# Shaping a nanobody against a DUF3486 family protein

The target, a DUF3486 family protein: MEKSVSTHAKDISTNDLNKWLEAVVTNKVNGKEIGEKEAKELQRLGKRSVSLEVATSIADYLTKYEVENQVSRLLQSIDLLMVIMEDELGIDEEKRNKAVAKLNEKYEAYIKEQQEKIKEQQKQETQETDRSEKVVSMKPKNE

The starting nanobody, numbered sequentially: QVQLQESGGGLVQAGGSLRLSCAASGNTLSTFYMGWYRQAPGKEREFVAAIIGDSFILYADSVKGRFTISRDNAKNTVYLQMNSLKPEDTAVYYCASNAGRYWGQGTQVTVSS

Folding the sequences together gives this model.
Amino acid sequence: MEKSVSTHAKDISTNDLNKWLEAVVTNKVNGKEIGEKEAKELQRLGKRSVSLEVATSIADYLTKYEVENQVSRLLQSIDLLMVIMEDELGIDEEKRNKAVAKLNEKYEAYIKEQQEKIKEQQKQETQETDRSEKVVSMKPKNE
Amino acid sequence: QVQLQESGGGLVQAGGSLRLSCAASGNTLSTFYMGWYRQAPGKEREFVAAIIGDSFILYADSVKGRFTISRDNAKNTVYLQMNSLKPEDTAVYYCASNAGRYWGQGTQVTVSS
């Protein structure tokens, strides 16, 4: 008599989970390039189940791995821009220092603007509080 | 680029214990995953244990309950405490980072009956 088939995916073994992580991170299985057979095995592994605790741990790891990749790509782009600025456009240290000073001025202006927005918000909240207290309570402000 | 250096291997009698260490240097982002593999003569390299971050730990079924992986982030070092050793644990033990992207040179563990 054939047993009924579960509708839930089978839990992944620890060895297979580590194989899955190797494939995601290195694009290899057991240190070897992924061929047709390995790709089919990975498809089957990708349908296995994990607990929420394990899923969260995998997500944390892969997020940090992806952050490392994005930082590396950004640094490569910055290196390219530095070569262009120095070698093609002739931007020297003096010109960079002027640009830094301009950036600092922009940042200081932004901070001042945010501080003024906070002051204006605090004025509105004080006025709204006074109106609310006047409606619900007898305050000395002609109440 | 990360560099890995294993230590702590040796000869031990069955039932005994050893502690392996793997010191990592270089890019510390590549050491979020640290793991141990082993290769016995005539056999393929096999997974033993991994620690991912501080608390996400994986063990191969053959070592679960006998081996403990841990790390000291201040020293960039991962440890493998091996208890109740068996002759079938005899192998060269390799430290790996980033799910097998980087490998150490290996350290020999020999368990005599």

All structures and binding changes described here are a computational model's predictions, not experimental observations.

## The binding loops and the helix around target Y61

Q: Is the F32K/A99G candidate predicted to retain less affinity than the starting nanobody?

A: Yes, it retains less. Binder F32 rests against target Y61 and K64, while binder A99 grazes the patch around target V25. The candidate has no reliable pose, but lysine may be repelled by K64, and glycine may loosen CDR3.

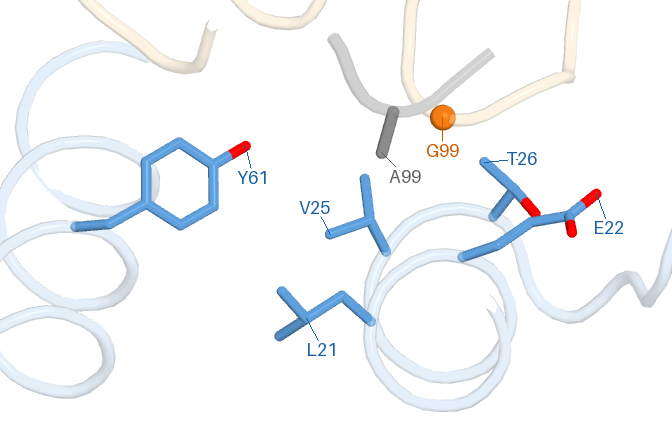
A99G beside target L21, E22, V25, T26 and Y61, with the old side chain gray, the new residue orange and the target blue. In every panel, a dashed line is a polar contact in that particular model; the text goes by what most predictions agree on, which may be fewer bonds.

Q: Is L29I/I52M/F56S/L58F predicted to bind better, worse or the same?

A: Worse. In the starting design, binder L29 meets target E68, I52 meets Y61, F56 covers V54, S57 and I58, and L58 meets L17. Serine would remove much of the nonpolar cover at 56, though the candidate's placement is uncertain and no swap can be singled out.

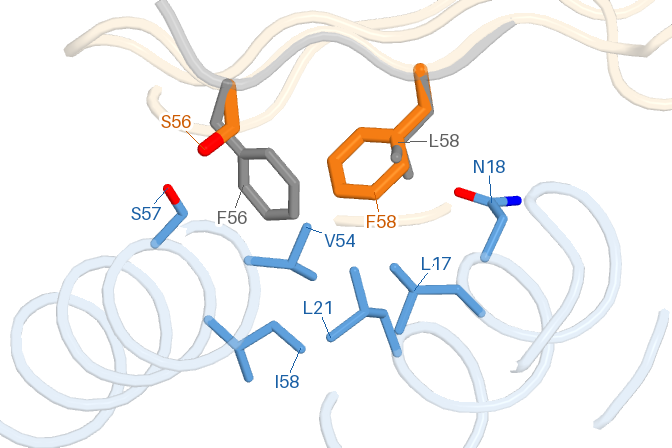
L58F and F56S overlaid on the earlier pose, near target L17, V54, S57 and I58.

Q: Any predicted binding penalty from L29F/F56M?

A: Yes, a penalty. The binder gains a ring at the position facing target E68 and loses the ring lying on target V54, S57 and I58. Without a dependable pose, contacts cannot tell us which matters.

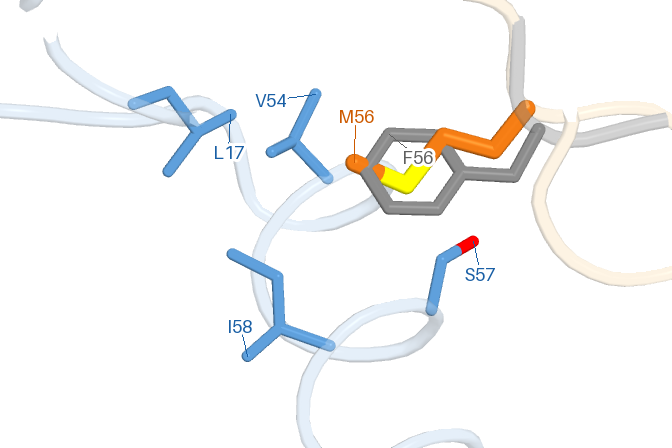
F56M with target L17, V54, S57 and I58.

Q: Does S30D/A99S retain less predicted affinity than the starting design?

A: No, it holds more, and becomes the current lead. Where alanine only brushed the surface, binder S99 sits against target V25 and hydrogen-bonds to Y61 through both backbone and side chain. Binder D30 gives up serine's hydrogen bond to target E68 and puts like charges close together. The small hydroxyl at 99 plausibly outweighs that cost, although the swaps are not tested separately.

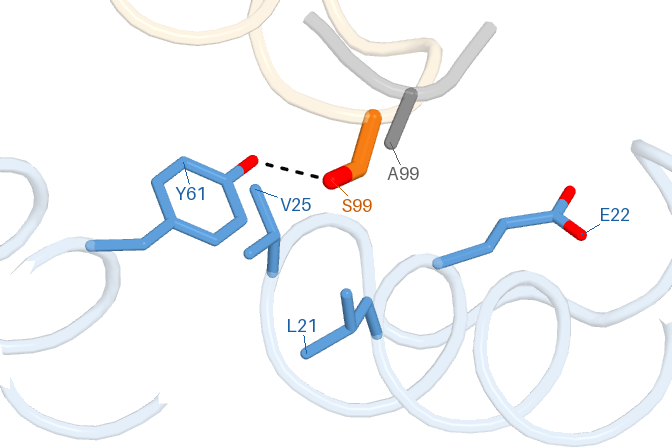
A99S with target L21, E22, V25 and Y61.

## Around target E68 and Y65

Q: Is L29F/S55R expected to bind better than the current lead, worse or the same?

A: Worse. Binder F29 leans on target E68 much as leucine does. Binder S55, however, shares a backbone hydrogen bond with target K3, whereas R55 finds no lasting partner. A positive side chain may be unwelcome near that lysine.

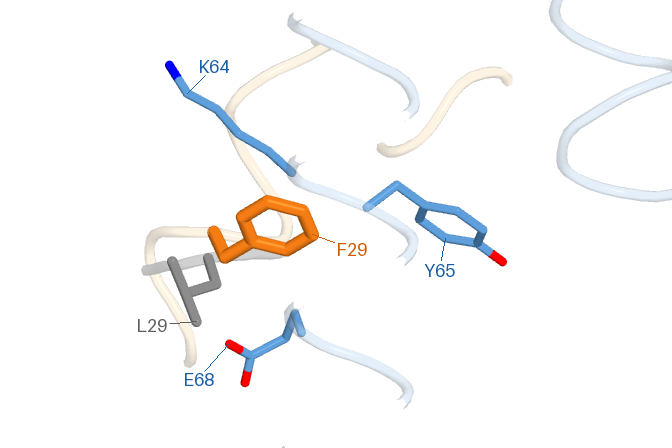
L29F with target K64, Y65 and E68.

Q: Any computed penalty from D30S/I52R/F56I/L58K?

A: Yes, a large one. D30S restores the starting serine, so suspicion falls on CDR2. Charges replace binder I52, against target Y61, and binder L58, against target L17 and N18, while position 56 loses its ring. Burying those charges could be costly, but no clear pose emerges to confirm it.

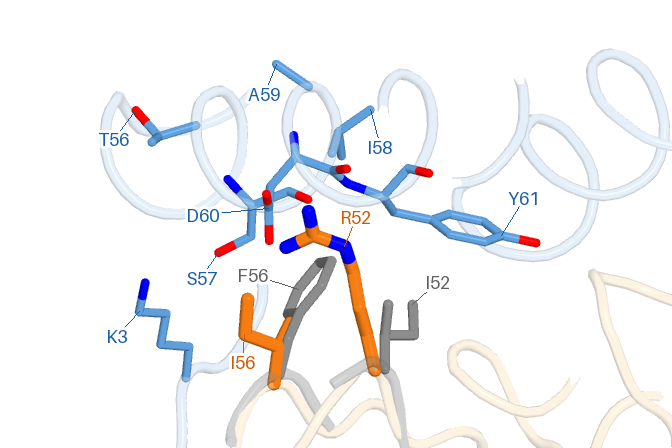
F56I and I52R overlaid on the earlier pose, near target S57, I58, D60 and Y61.

Q: Does L29R/R101L retain less modelled affinity than the current lead?

A: No, it holds more, and both swaps carry forward. Binder R29 still lies against target E68 and adds a salt bridge to it. Binder L101 settles onto target T26 and Y65, which arginine only skimmed. A threonine methyl and a tyrosine ring are natural partners for leucine, so either swap could contribute.

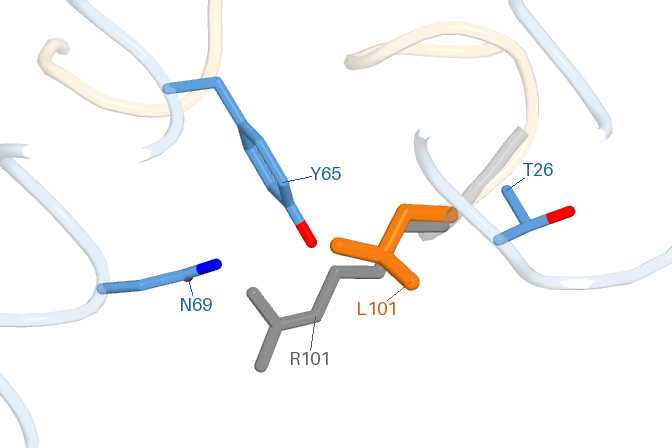
R101L with target T26, Y65 and N69.

Q: Is predicted binding better, worse or the same with N27H/F56L/N98V/S99F?

A: Worse. Binder F99 spreads across target L21, E22, V25 and Y61 but lacks serine's hydrogen bonds. Binder L56 no longer reaches target I58, and the R29 salt bridge disappears. Binder V98 gains packing on target Y65, as does L58 on target N18, while position 27 stays disengaged. The extra packing apparently cannot repay the losses.

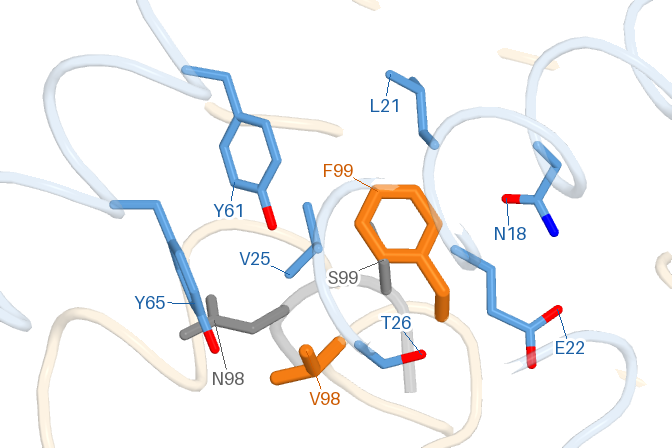
S99F and N98V with target L21, E22, V25, Y61 and Y65.

## Between target N18 and Y61

Q: Any predicted binding penalty from Y33V/L101F?

A: Yes, a large one. Binder Y33 links two target helices, hydrogen-bonding to N18 and resting on Y61. Valine has neither the reach nor the hydroxyl for this. Phenylalanine at 101 might also crowd target T26 and Y65, and the candidate cannot be placed reliably enough to separate these ideas.

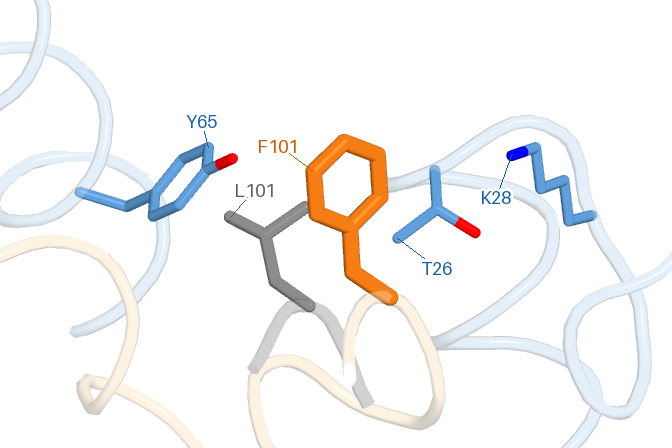
L101F with target T26, K28 and Y65.

Q: Is R29E/Y33V expected to retain less affinity than the current lead?

A: Yes, far less. The binder again loses the tyrosine spanning target N18 and Y61, and its salt-bridge partner for target E68 becomes a like charge. Both swaps are plausible liabilities, though the bound arrangement is unresolved.

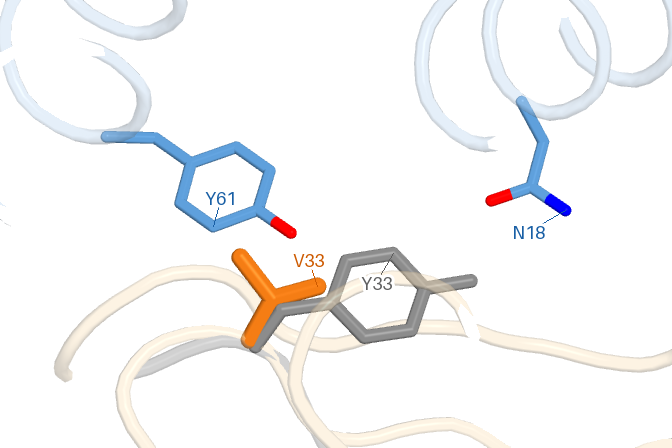
Y33V overlaid on the earlier pose, with target N18 and Y61.

Q: Does I52M/S99Y come out better, worse or the same in predicted binding?

A: Worse. Binder M52 reaches target L21 as well as Y61, and binder Y99 contacts target N18, L21, E22 and V25 while still hydrogen-bonding to Y61. Yet the pose shifts. Despite fresh contacts from binder F32, Y33 and F56, position 99 loses its backbone hydrogen bond, R29 leaves target E68, and Y33 slips off target Y61. The larger residues may be nudging their neighbours out of place.

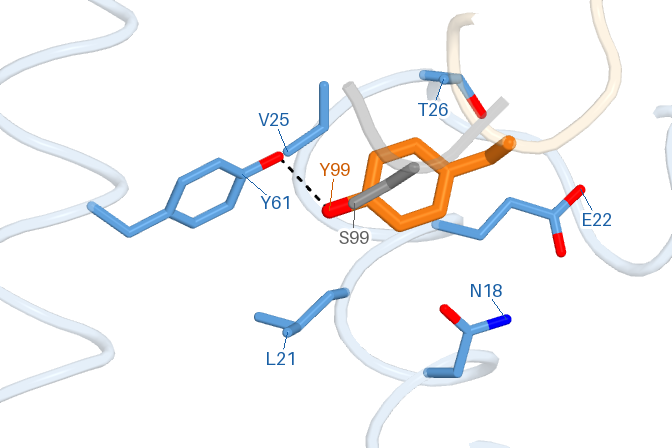
S99Y with target N18, L21, E22, V25 and Y61.

Q: Any modelled penalty from D30Y/Y33N?

A: Yes, a large one, and the pose is uncertain. Binder Y30 removes a negative charge near target E68 but adds bulk. Binder N33 can form hydrogen bonds, yet is probably too short to span target N18 and Y61, suggesting that polarity alone cannot replace tyrosine.

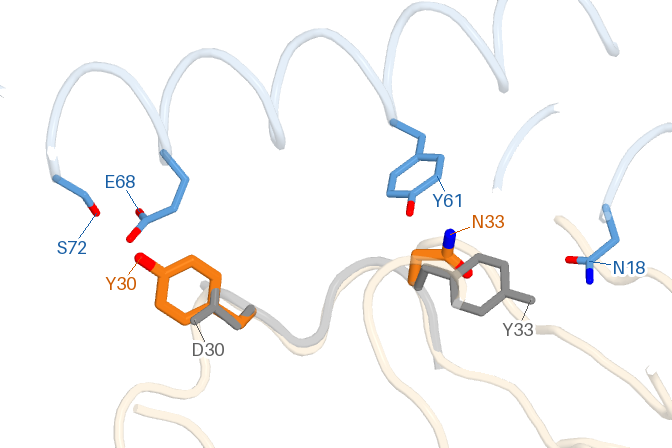
Y33N and D30Y overlaid on the earlier pose, with target N18, Y61, E68 and S72.

## The flanks at target D60 and T14

Q: Does R29S/D30S/F32H/Y59W retain less predicted affinity than the current lead?

A: No, it holds more, and takes over as the current lead. Binder H32 keeps a ring against target Y61 and K64 and adds a hydrogen bond to D60, which phenylalanine's ring cannot make. The serines only graze target E68, removing both the salt bridge and the like-charge pairing. Binder W59 makes backbone hydrogen bonds with target T14 and N15, which tyrosine was only brushing.

Elsewhere, binder Y37 gains packing and a hydrogen bond with target E22, and binder R45 a backbone hydrogen bond with target N30, while F56 lets go of target I58. The credit belongs to the combination.

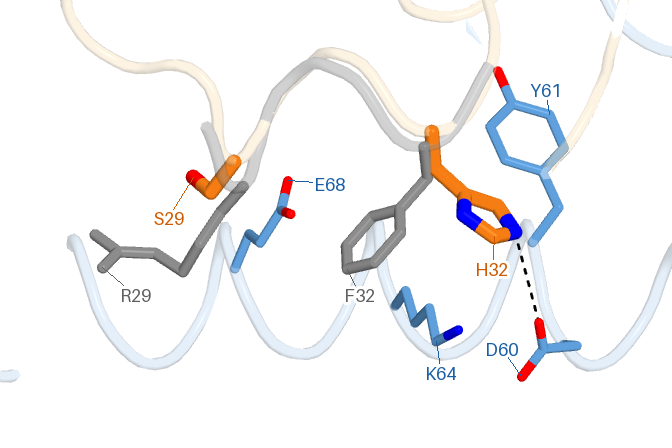
F32H and R29S with target D60, Y61, K64 and E68.

Q: Is Y33N/S99L predicted to be better, worse or the same for binding?

A: Far worse. Both original residues engage target Y61, binder Y33 by packing and S99 by hydrogen bonds. No trustworthy pose results, but losing the ring and the small hydroxyl together probably undermines that shared grip.

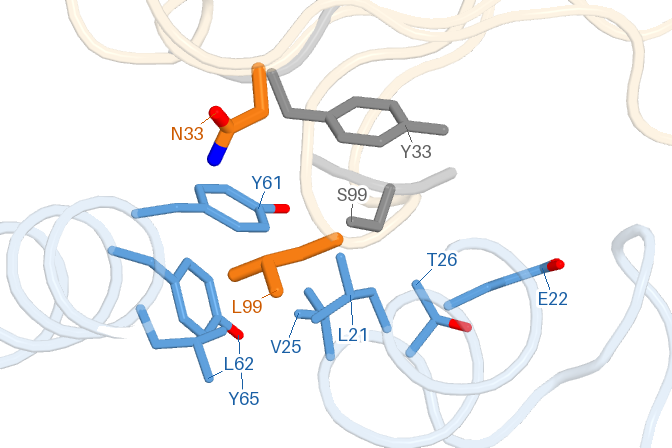
S99L and Y33N overlaid on the earlier pose, near target L21, V25, Y61 and Y65.

Q: Any expected binding penalty from Y33V/F56Q/I57F/W59Y?

A: Yes, a large one. Besides losing Y33, the binder puts polar glutamine where F56 covers target L17, V54 and S57. It also enlarges I57, which hardly reaches target T14, and undoes W59. With the placement unsettled, Y33V is a suspect mainly because it recurs in steep losses.

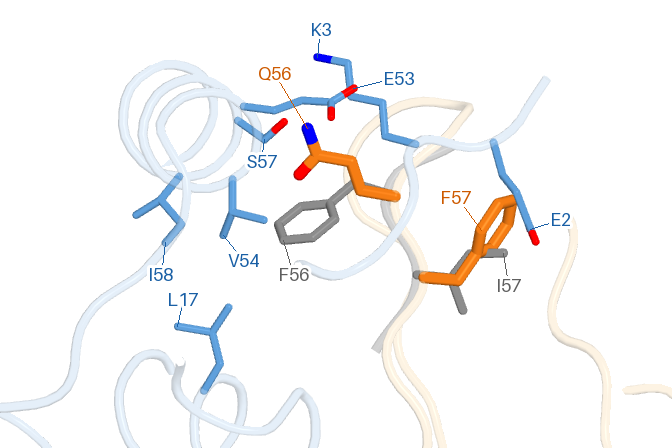
F56Q and I57F overlaid on the earlier pose, near target L17, V54, S57 and I58.

Q: Does S29F/I57T/L58K/W59Y retain less computed affinity than the current lead?

A: Yes, far less. Binder S29 and I57 make only glancing contact, but L58 nestles against target T14 and N18, beside the backbone bonds of W59. Lysine may suit that close fit poorly, echoing the earlier L58K candidate, though neither yields a convincing pose.

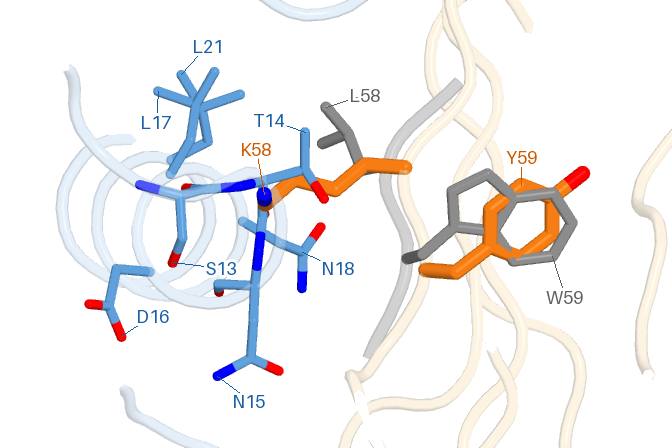
L58K and W59Y overlaid on the earlier pose, near target T14, N15, L17 and N18.

## Along the target helix from V54 to E68

Q: Is H32P/L58W/N98Y/L101I modelled as better, worse or the same?

A: Far worse. Proline removes the binder ring that hydrogen-bonds to target D60 and may distort CDR1. Large aromatics replace binder L58 and the lightly engaged N98, while isoleucine changes the shape facing target T26. The candidate has no settled pose, so the cause stays open.

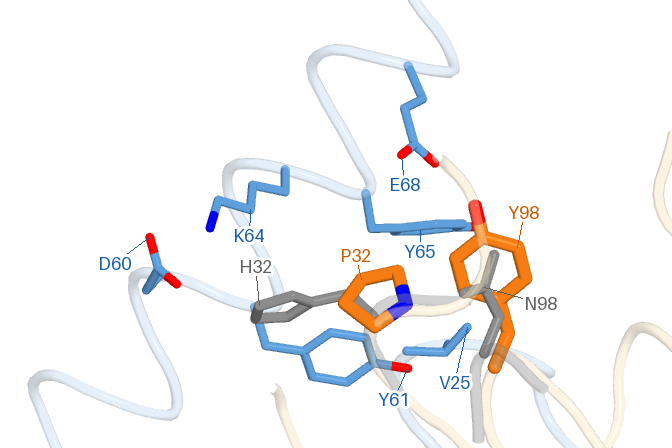
N98Y and H32P overlaid on the earlier pose, near target V25, D60, Y61, K64 and Y65.

Q: Any predicted binding penalty from S30L/F56M?

A: None to speak of, and no bonus either, so the current lead stays. Binder L30 rests on target E68, which serine only grazed. Binder M56 keeps target V54 and S57 but loses L17. The swaps may offset each other, or each may matter little.

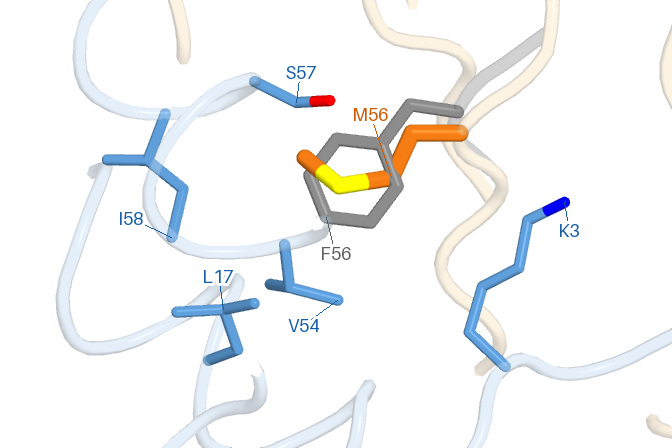
F56M with target K3, L17, V54, S57 and I58.

## The whole interface

The best design carries L29S/F32H/Y59W/A99S/R101L relative to the start and is predicted to bind far better, with moderate confidence in its modelled interface.

Its sequence: QVQLQESGGGLVQAGGSLRLSCAASGNTSSTHYMGWYRQAPGKEREFVAAIIGDSFILWADSVKGRFTISRDNAKNTVYLQMNSLKPEDTAVYYCASNSGLYWGQGTQVTVSS

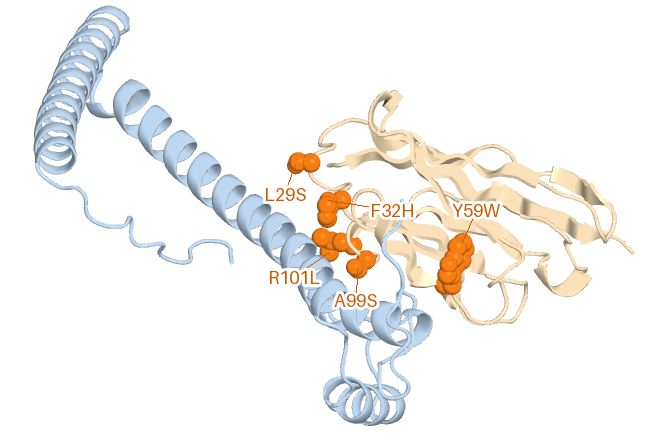
The final complex, with the target pale blue, the binder pale orange and side chains that differ from the start as orange spheres.

The predictions favor a binder that surrounds target Y61: tyrosine at 33 reaching across to target N18, a hydrogen-bonding ring at 32 for target D60, isoleucine at 52 and a small hydroxyl at 99. They also favor nonpolar side chains at 56, against target L17, V54 and S57, and at 58 and 101, where leucine fits. The backbone of binder W59 holds target T14 and N15. The framework takes part too, with binder Y37 and F47 around target N18 and binder E44 forming a salt bridge with target K32. Positions 29 and 30 can stay small, since a salt bridge to target E68 is optional.

The predictions disfavor candidates that replace Y33, put positive charge at 52 or 58, make 56 polar, place lysine or proline at 32, or put bulk at 99. Each of these swaps appears alongside others, so the warnings are inferences, and the best supported is to keep Y33.